Scientist: The target is CopZ, a copper chaperone from Actinomycetota, and the site is a largely helical face with an adjoining loop. The binder is an antibody Fv, numbered sequentially along each chain.

Target: MADERVFTVHGMSCTGCADRIEGVLQRLEGVTRVNADHRSGVVRVRFNEQQVSENDLVERIESAGYQVTRPTPR

Starting Fv: VH: QVQLVQSGSELKKPGASVKVSCKASGYTFTKYHMNWVRQAPGQGLEWMGWIKISFGTPTYAQGFTGRFVFSLDTSVSTAYLQISSLKAEDTAVYYCARETISLGDEGDLVFQLDVWGQGTTVTVSS VL: DIQMTQSPSTLSASVGDRVTITCRASQSISNALAWYQQKPGKAPKLLIYKASTLQSGVPSRFSGSGSGTEFTLTISSLQPDDFATYYCQQAFSNRFTFGQGTKLEIK

Computed backbone of the complex, before any changes:
Amino acid sequence: MADERVFTVHGMSCTGCADRIEGVLQRLEGVTRVNADHRSGVVRVRFNEQQVSENDLVERIESAGYQVTRPTPR
Amino acid sequence: QVQLVQSGSELKKPGASVKVSCKASGYTFTKYHMNWVRQAPGQGLEWMGWIKISFGTPTYAQGFTGRFVFSLDTSVSTAYLQISSLKAEDTAVYYCARETISLGDEGDLVFQLDVWGQGTTVTVSS
Amino acid sequence: DIQMTQSPSTLSASVGDRVTITCRASQSISNALAWYQQKPGKAPKLLIYKASTLQSGVPSRFSGSGSGTEFTLTISSLQPDDFATYYCQQAFSNRFTFGQGTKLEIK
């Protein structure tokens, strides 16, 4: 079962920062697709919620050195 | 004890294909991701990309998005690099390398390639 | 992609010398830098990760420093076994990159 979450990530000020966020998230089990846009600060993550939780995604982004505004449930 | 053993050297003609194997032992294969690195004769190291061992999508470096395919067989703890439509410029040593993640005191994520295969020489000549 | 530039390209030194190799990143990579040693005909070996953390089994004469865009690898007292090529690698982004290498030759 695939799901998608959209996060607002602060401190992502360059293309290399966006690529880092994509890299740390893609390495999590259950994450299948990541897109990070440094200009808007928006990070889109497609994942298997049976393997990884929203909290796991937030923790990984924070471990990469960025701050996250938690998404509103849809 | 932790070891990556690659398949033997290959001599190929232009237009052929090659499949390099990288067999892991001494650790839980599915807990670590695999990277591929190329080194042309007399040249430096060139990162080719990485693959999730547990069914993830491979990520290819720029310039390796066409004829290069990473794959896995977890039942035999083996990663593969396939190169199709071989060209003379594909002549190189190809390494597999195990990726590991470290956390610093400040929680920073850092990746490194801690264990390397011995390399597989692929020679493409007419 | 983040470019990594090493200097010098070739370095000649004597046993016992202190040598320093520099690596510059095209953007800040924080401390996400690794150093590798490669001897002729052999696979690279990880020496240092997180810019300054020594990999297990690596002699203490090797050290690393730096953060952001400027990094150094230092060998405090050069030994004959240290003849090799050294590569830095950024491990900050999803797409890793290596420096071009520094060949260390023993006089």

Colleague: All structures and binding effects here are computed, not measured. Binder residues carry VH or VL, and unlabelled ones are the target's.

Scientist: Take VH E99L + VL N94I. VH E99 forms a salt bridge with R27, while VL N94 hydrogen-bonds to D19, Q26 and R27. How does this design fare against the start?

Colleague: Far worse in prediction, with no reliable pose. Hydrophobic side chains probably leave this polar patch short of partners.

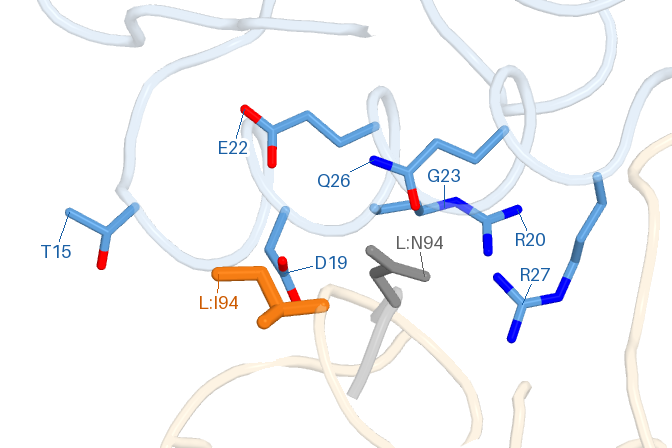
VL N94I overlaid on the earlier pose near D19, Q26 and R27, with the old side chain gray, the new orange and the target blue. These views use one predicted model apiece and draw its polar contacts as dashes; the text follows the consensus of the predictions, so the two can differ.

Scientist: In CDR-H3, VH L109 rests against V24, R60 and S63, and VH F111 against V24 and R27. Would VH L109F + VH F111D beat the baseline?

Colleague: Probably not; it falls far short and has no dependable placement. Crowding or a charge beside hydrophobic V24 could be responsible.

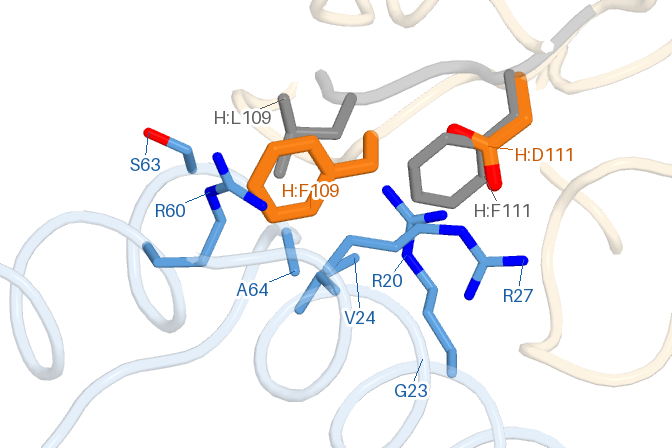
VH L109F + VH F111D overlaid on the earlier pose near V24, R27 and R60.

Scientist: Does VH E99Y + VH L109Q improve complementarity? It changes that R27 salt bridge partner and the leucine on V24.

Colleague: No, predicted binding worsens greatly, and the pose is uncertain. Losing both charge pairing and nonpolar packing is a plausible cause.

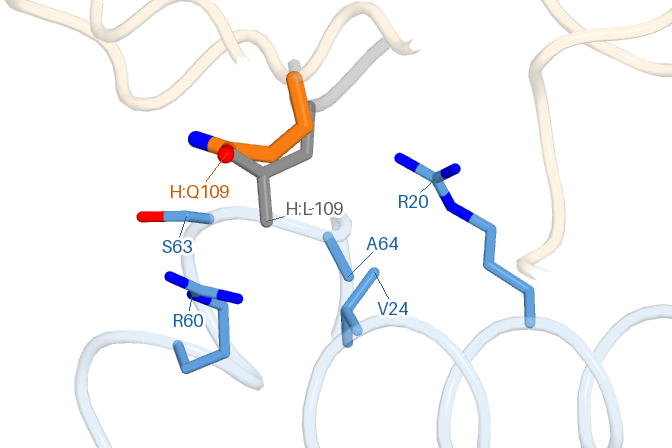
VH L109Q overlaid on the earlier pose near V24, R60 and S63.

Scientist: In CDR-L3, VL R95's backbone bonds to D19 and VL F96 contacts R27. Should we expect improvement from VL R95G + VL F96Y?

Colleague: No, expect a steep decline, without a trustworthy pose. Glycine may loosen the loop, or tyrosine's hydroxyl may fit poorly.

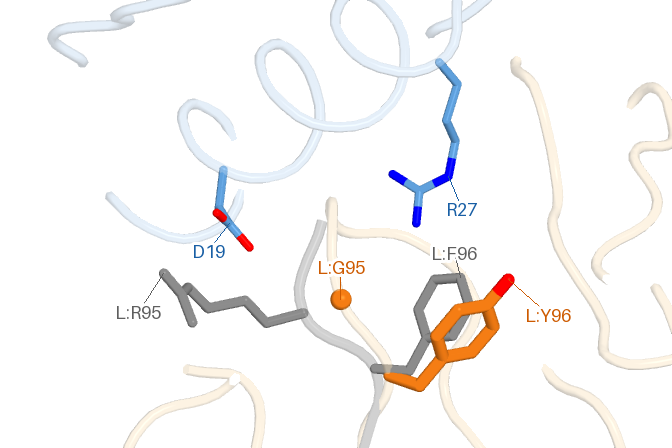
VL R95G + VL F96Y overlaid on the earlier pose near D19 and R27.

Scientist: VH F55 has no lasting target contact, and VL F92 lies against R20. Estimate the effect of VH F55T + VL F92W.

Colleague: It improves predicted binding, and becomes the baseline. VL W92 keeps the packing and backbone bond at R20 while reaching G16 and C17. The larger ring may explain the gain, though VH T55, still without steady contact, could contribute indirectly.

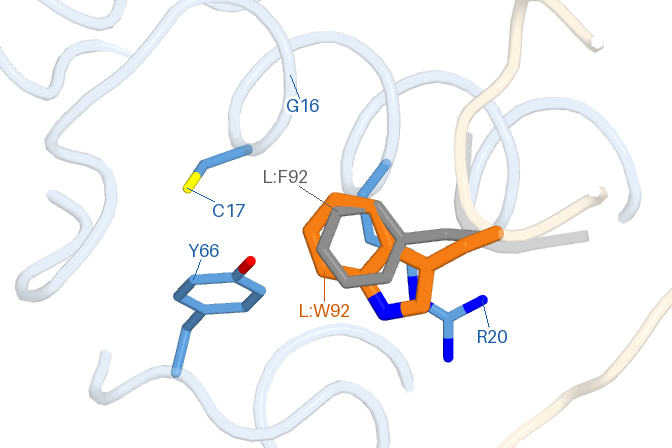
VL F92W beside G16, C17 and R20.

Scientist: Neither VH E106 nor VH V110 steadily touches the target. How does predicted affinity change with VH E106R + VH V110G?

Colleague: It rises, so both carry forward. VH R106 forms a salt bridge with E62, and VH G107 gains a backbone bond to S63. Positive charge seems to suit this acidic edge, while the glycine may help the loop adjust.

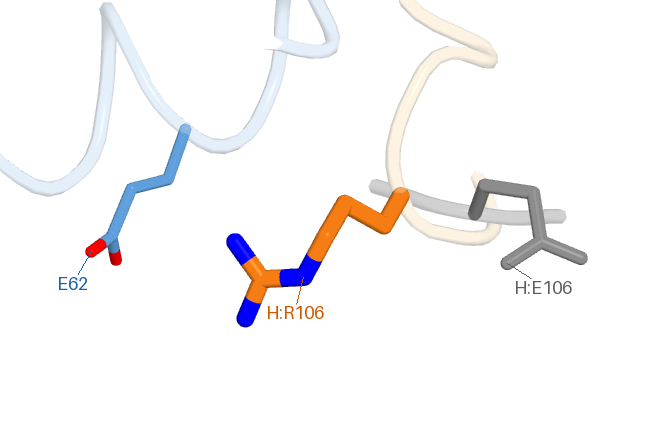
VH E106R near E62, with the old binder overlaid on the new pose.

Scientist: VH F111 covers V24 and R27, and VL W92 spans G16, C17 and R20. How does VH F111L + VL W92F compare?

Colleague: It fares worse in the model. VH L111 loses V24, and VL F92 loses G16 and C17, suggesting that smaller side chains cover too little surface.

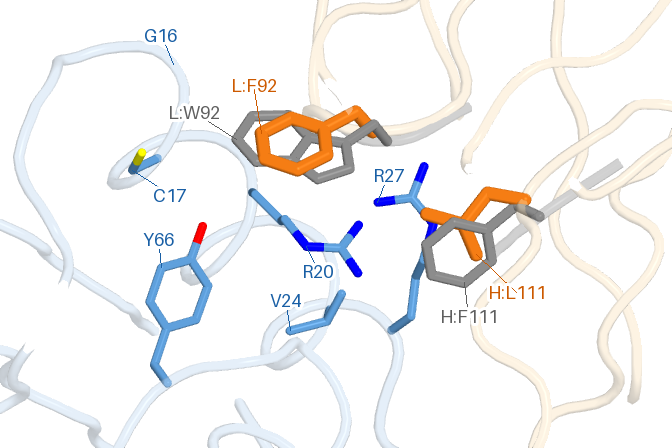
VH F111L + VL W92F near G16, C17, R20, V24 and R27.

Scientist: VH R106 pairs with E62, whereas VL R95 only grazes D19. If built, would VH R106N + VL R95L be expected to beat the baseline?

Colleague: Probably not; it is predicted to fall short. Neither new residue holds a contact, and VL N94 loses D19 and G23. Removing positive charges near acidic residues probably hurts.

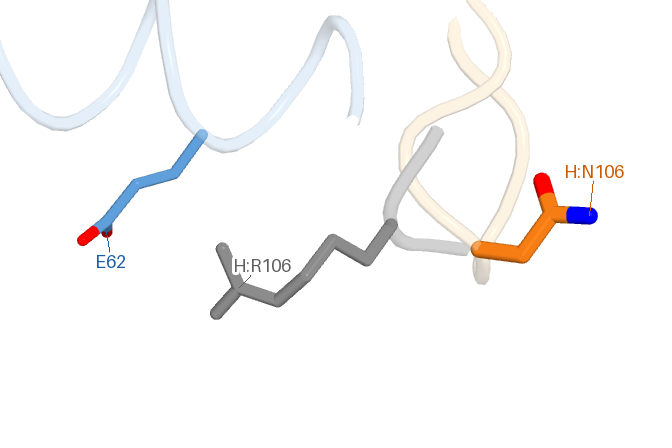
VH R106N near E62.

Scientist: VH H33, in CDR-H1, touches R27 and bonds to its backbone, while VL W92 covers G16, C17 and R20. Does VH H33W + VL W92D improve the fit?

Colleague: No, computed binding is much poorer, and no convincing pose emerges. Tryptophan may crowd R27, and aspartate cannot replace a broad ring.

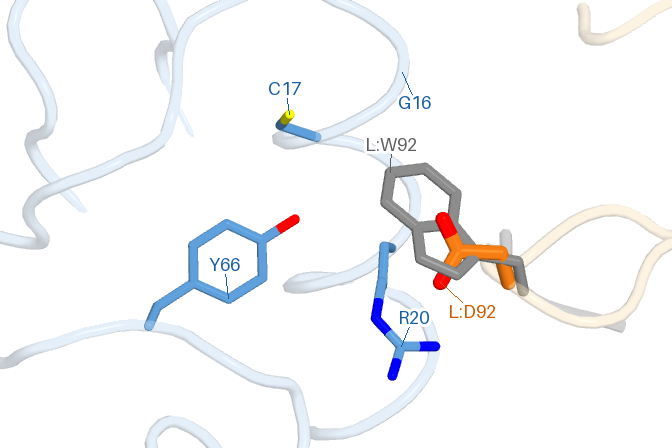
VL W92D overlaid on the earlier pose near G16, C17 and R20.

Scientist: In CDR-H2, VH K52 bonds to the backbones of Q26, L28 and V31. VL N94 links D19, Q26 and R27. Would VH K52R + VL N94Y help?

Colleague: No, expect a large decline. VH R52 misses L28. VL Y94 packs against E22, G23 and Q26, but of the old hydrogen bonds keeps only its backbone link to R27. Added bulk apparently cannot replace well-placed polar groups.

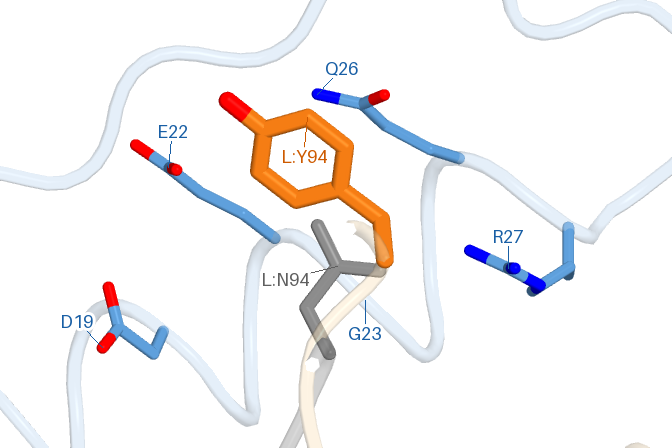
VL N94Y among D19, E22, G23, Q26 and R27.

Scientist: VH G107 bonds to S63 through its backbone, and VH L109 contacts R20, V24 and S63. What is your estimate for VH G107N + VH L109S?

Colleague: It is predicted to impair binding. VH N107 merely brushes S63, A64 and G65, and VH S109 loses steady contact. Serine seems too small and polar to cover V24.

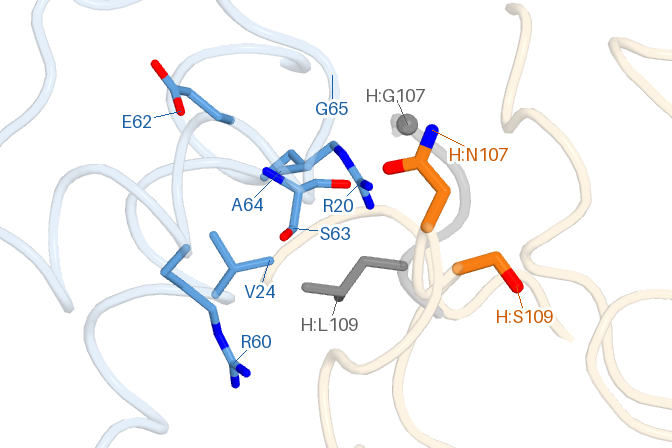
VH G107N + VH L109S near V24, S63, A64 and G65.

Scientist: VH L103 and VH Q112, both in CDR-H3, lack steady target contacts. What happens to predicted affinity with VH L103I + VH Q112R?

Colleague: It rises, making this the baseline. Neither new residue engages the target, but VH R106 now reaches L28, Q51 and D56, while two backbone bonds from the loop disappear. The effect looks indirect, perhaps a reshaping of CDR-H3.

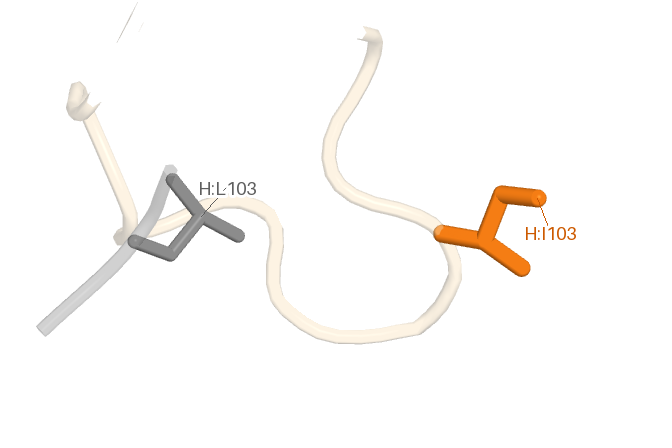
VH L103I, with the old binder overlaid on the new pose and no target residue near enough to draw.

Scientist: VH T30 skims E29, and VH H33 holds R27. How does VH T30H + VH H33D fare?

Colleague: Worse, by prediction. VH H30 gains a bond to E29, but VH S54 loses its own, and VH D33 scarcely reaches R27. An opposite charge seems a poor substitute for histidine's packing and backbone bond.

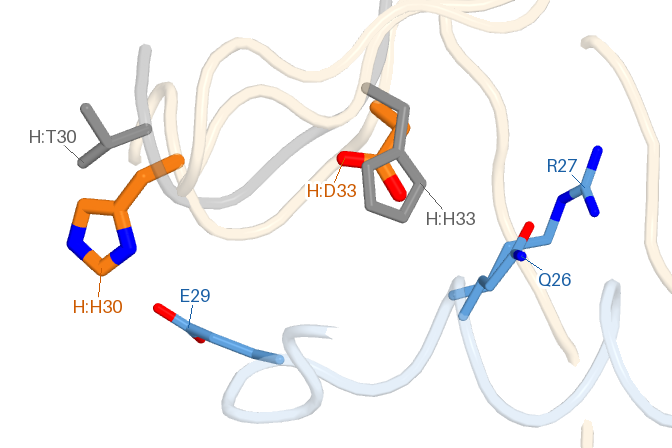
VH T30H + VH H33D near Q26, R27 and E29.

Scientist: VH W50 lies against Q26 and R27, and VL S93 bonds to D19. Would VH W50E + VL S93Q outdo the baseline?

Colleague: Probably not; it falls well behind. VL Q93 retains the D19 bond, but VH E50 hardly meets R27 and the pose shifts. The missing aromatic platform is the likelier cause.

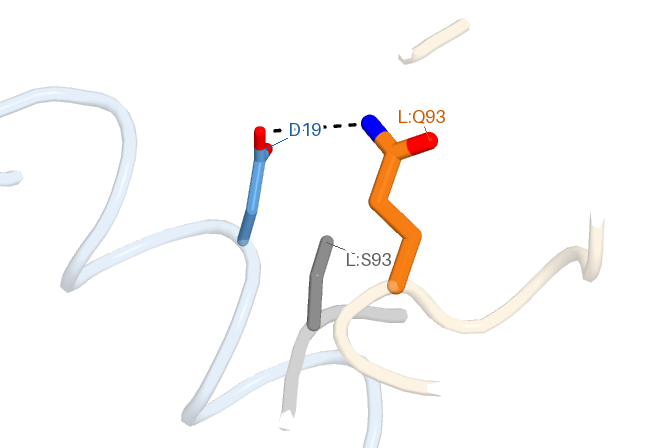
VL S93Q beside D19.

Scientist: Does VH W50A + VL N94E improve complementarity? It replaces that same tryptophan and the asparagine linking D19, Q26 and R27.

Colleague: No, modelled binding worsens sharply. VH A50 has no lasting contact, and VL E94 loses D19 and sits near the like-charged E22. Lost packing and repulsion may both count.

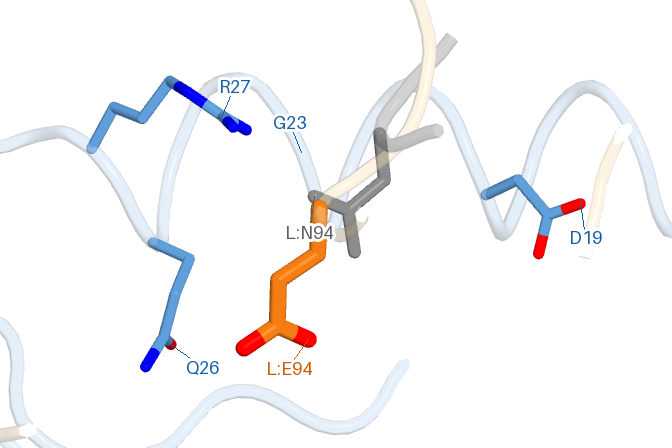
VL N94E near D19, G23, Q26 and R27.

Scientist: VH S54 bonds to E29. VH R106 touches L28, bonds to Q51 and R60, and pairs with D56. Should we expect a gain from VH S54N + VH R106K?

Colleague: No, expect no meaningful change, so the baseline stays. VH K106 keeps these contacts except Q51, suggesting lysine can serve too. VH N54 only brushes E29, but a new salt bridge to it from VH K31 may compensate.

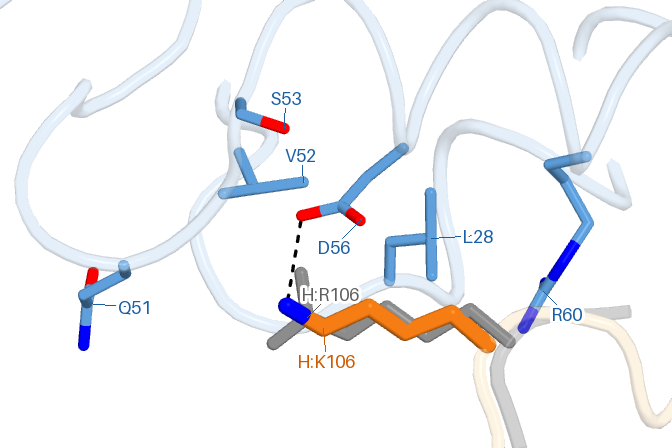
VH R106K near L28, Q51, D56 and R60.

Scientist: Which design is best overall?

Colleague: The one carrying VH F55T + VH L103I + VH E106R + VH V110G + VH Q112R + VL F92W. Its predicted binding is far better than the start's, with a confidently modelled interface.

Final Fv: VH: QVQLVQSGSELKKPGASVKVSCKASGYTFTKYHMNWVRQAPGQGLEWMGWIKISTGTPTYAQGFTGRFVFSLDTSVSTAYLQISSLKAEDTAVYYCARETISIGDRGDLGFRLDVWGQGTTVTVSS VL: DIQMTQSPSTLSASVGDRVTITCRASQSISNALAWYQQKPGKAPKLLIYKASTLQSGVPSRFSGSGSGTEFTLTISSLQPDDFATYYCQQAWSNRFTFGQGTKLEIK

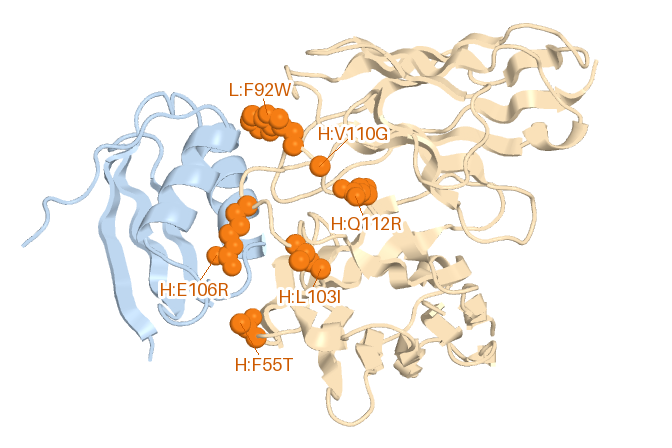
The final complex, with the target pale blue, the binder pale orange and the changed side chains as orange spheres.

Scientist: So what does this target want?

Colleague: Substitutions came in pairs, so individual roles are inferred. The predictions favor surrounding R27 with an acid at VH E99 and rings at VH H33, VH W50, VH F111 and VL F96. They favor leucine at VH L109 against V24, a broad ring at VL W92 over G16 and R20, and positive charge at VH position 106 near D56. Precise hydrogen bonding appears to matter at VH K52 and VL N94.

They disfavor trading those rings for acids, making the residues over V24 polar, and putting hydrophobic, bulky or acidic side chains at VL position 94. Every improving design keeps the core around R27 and changes its edges or the supporting loops.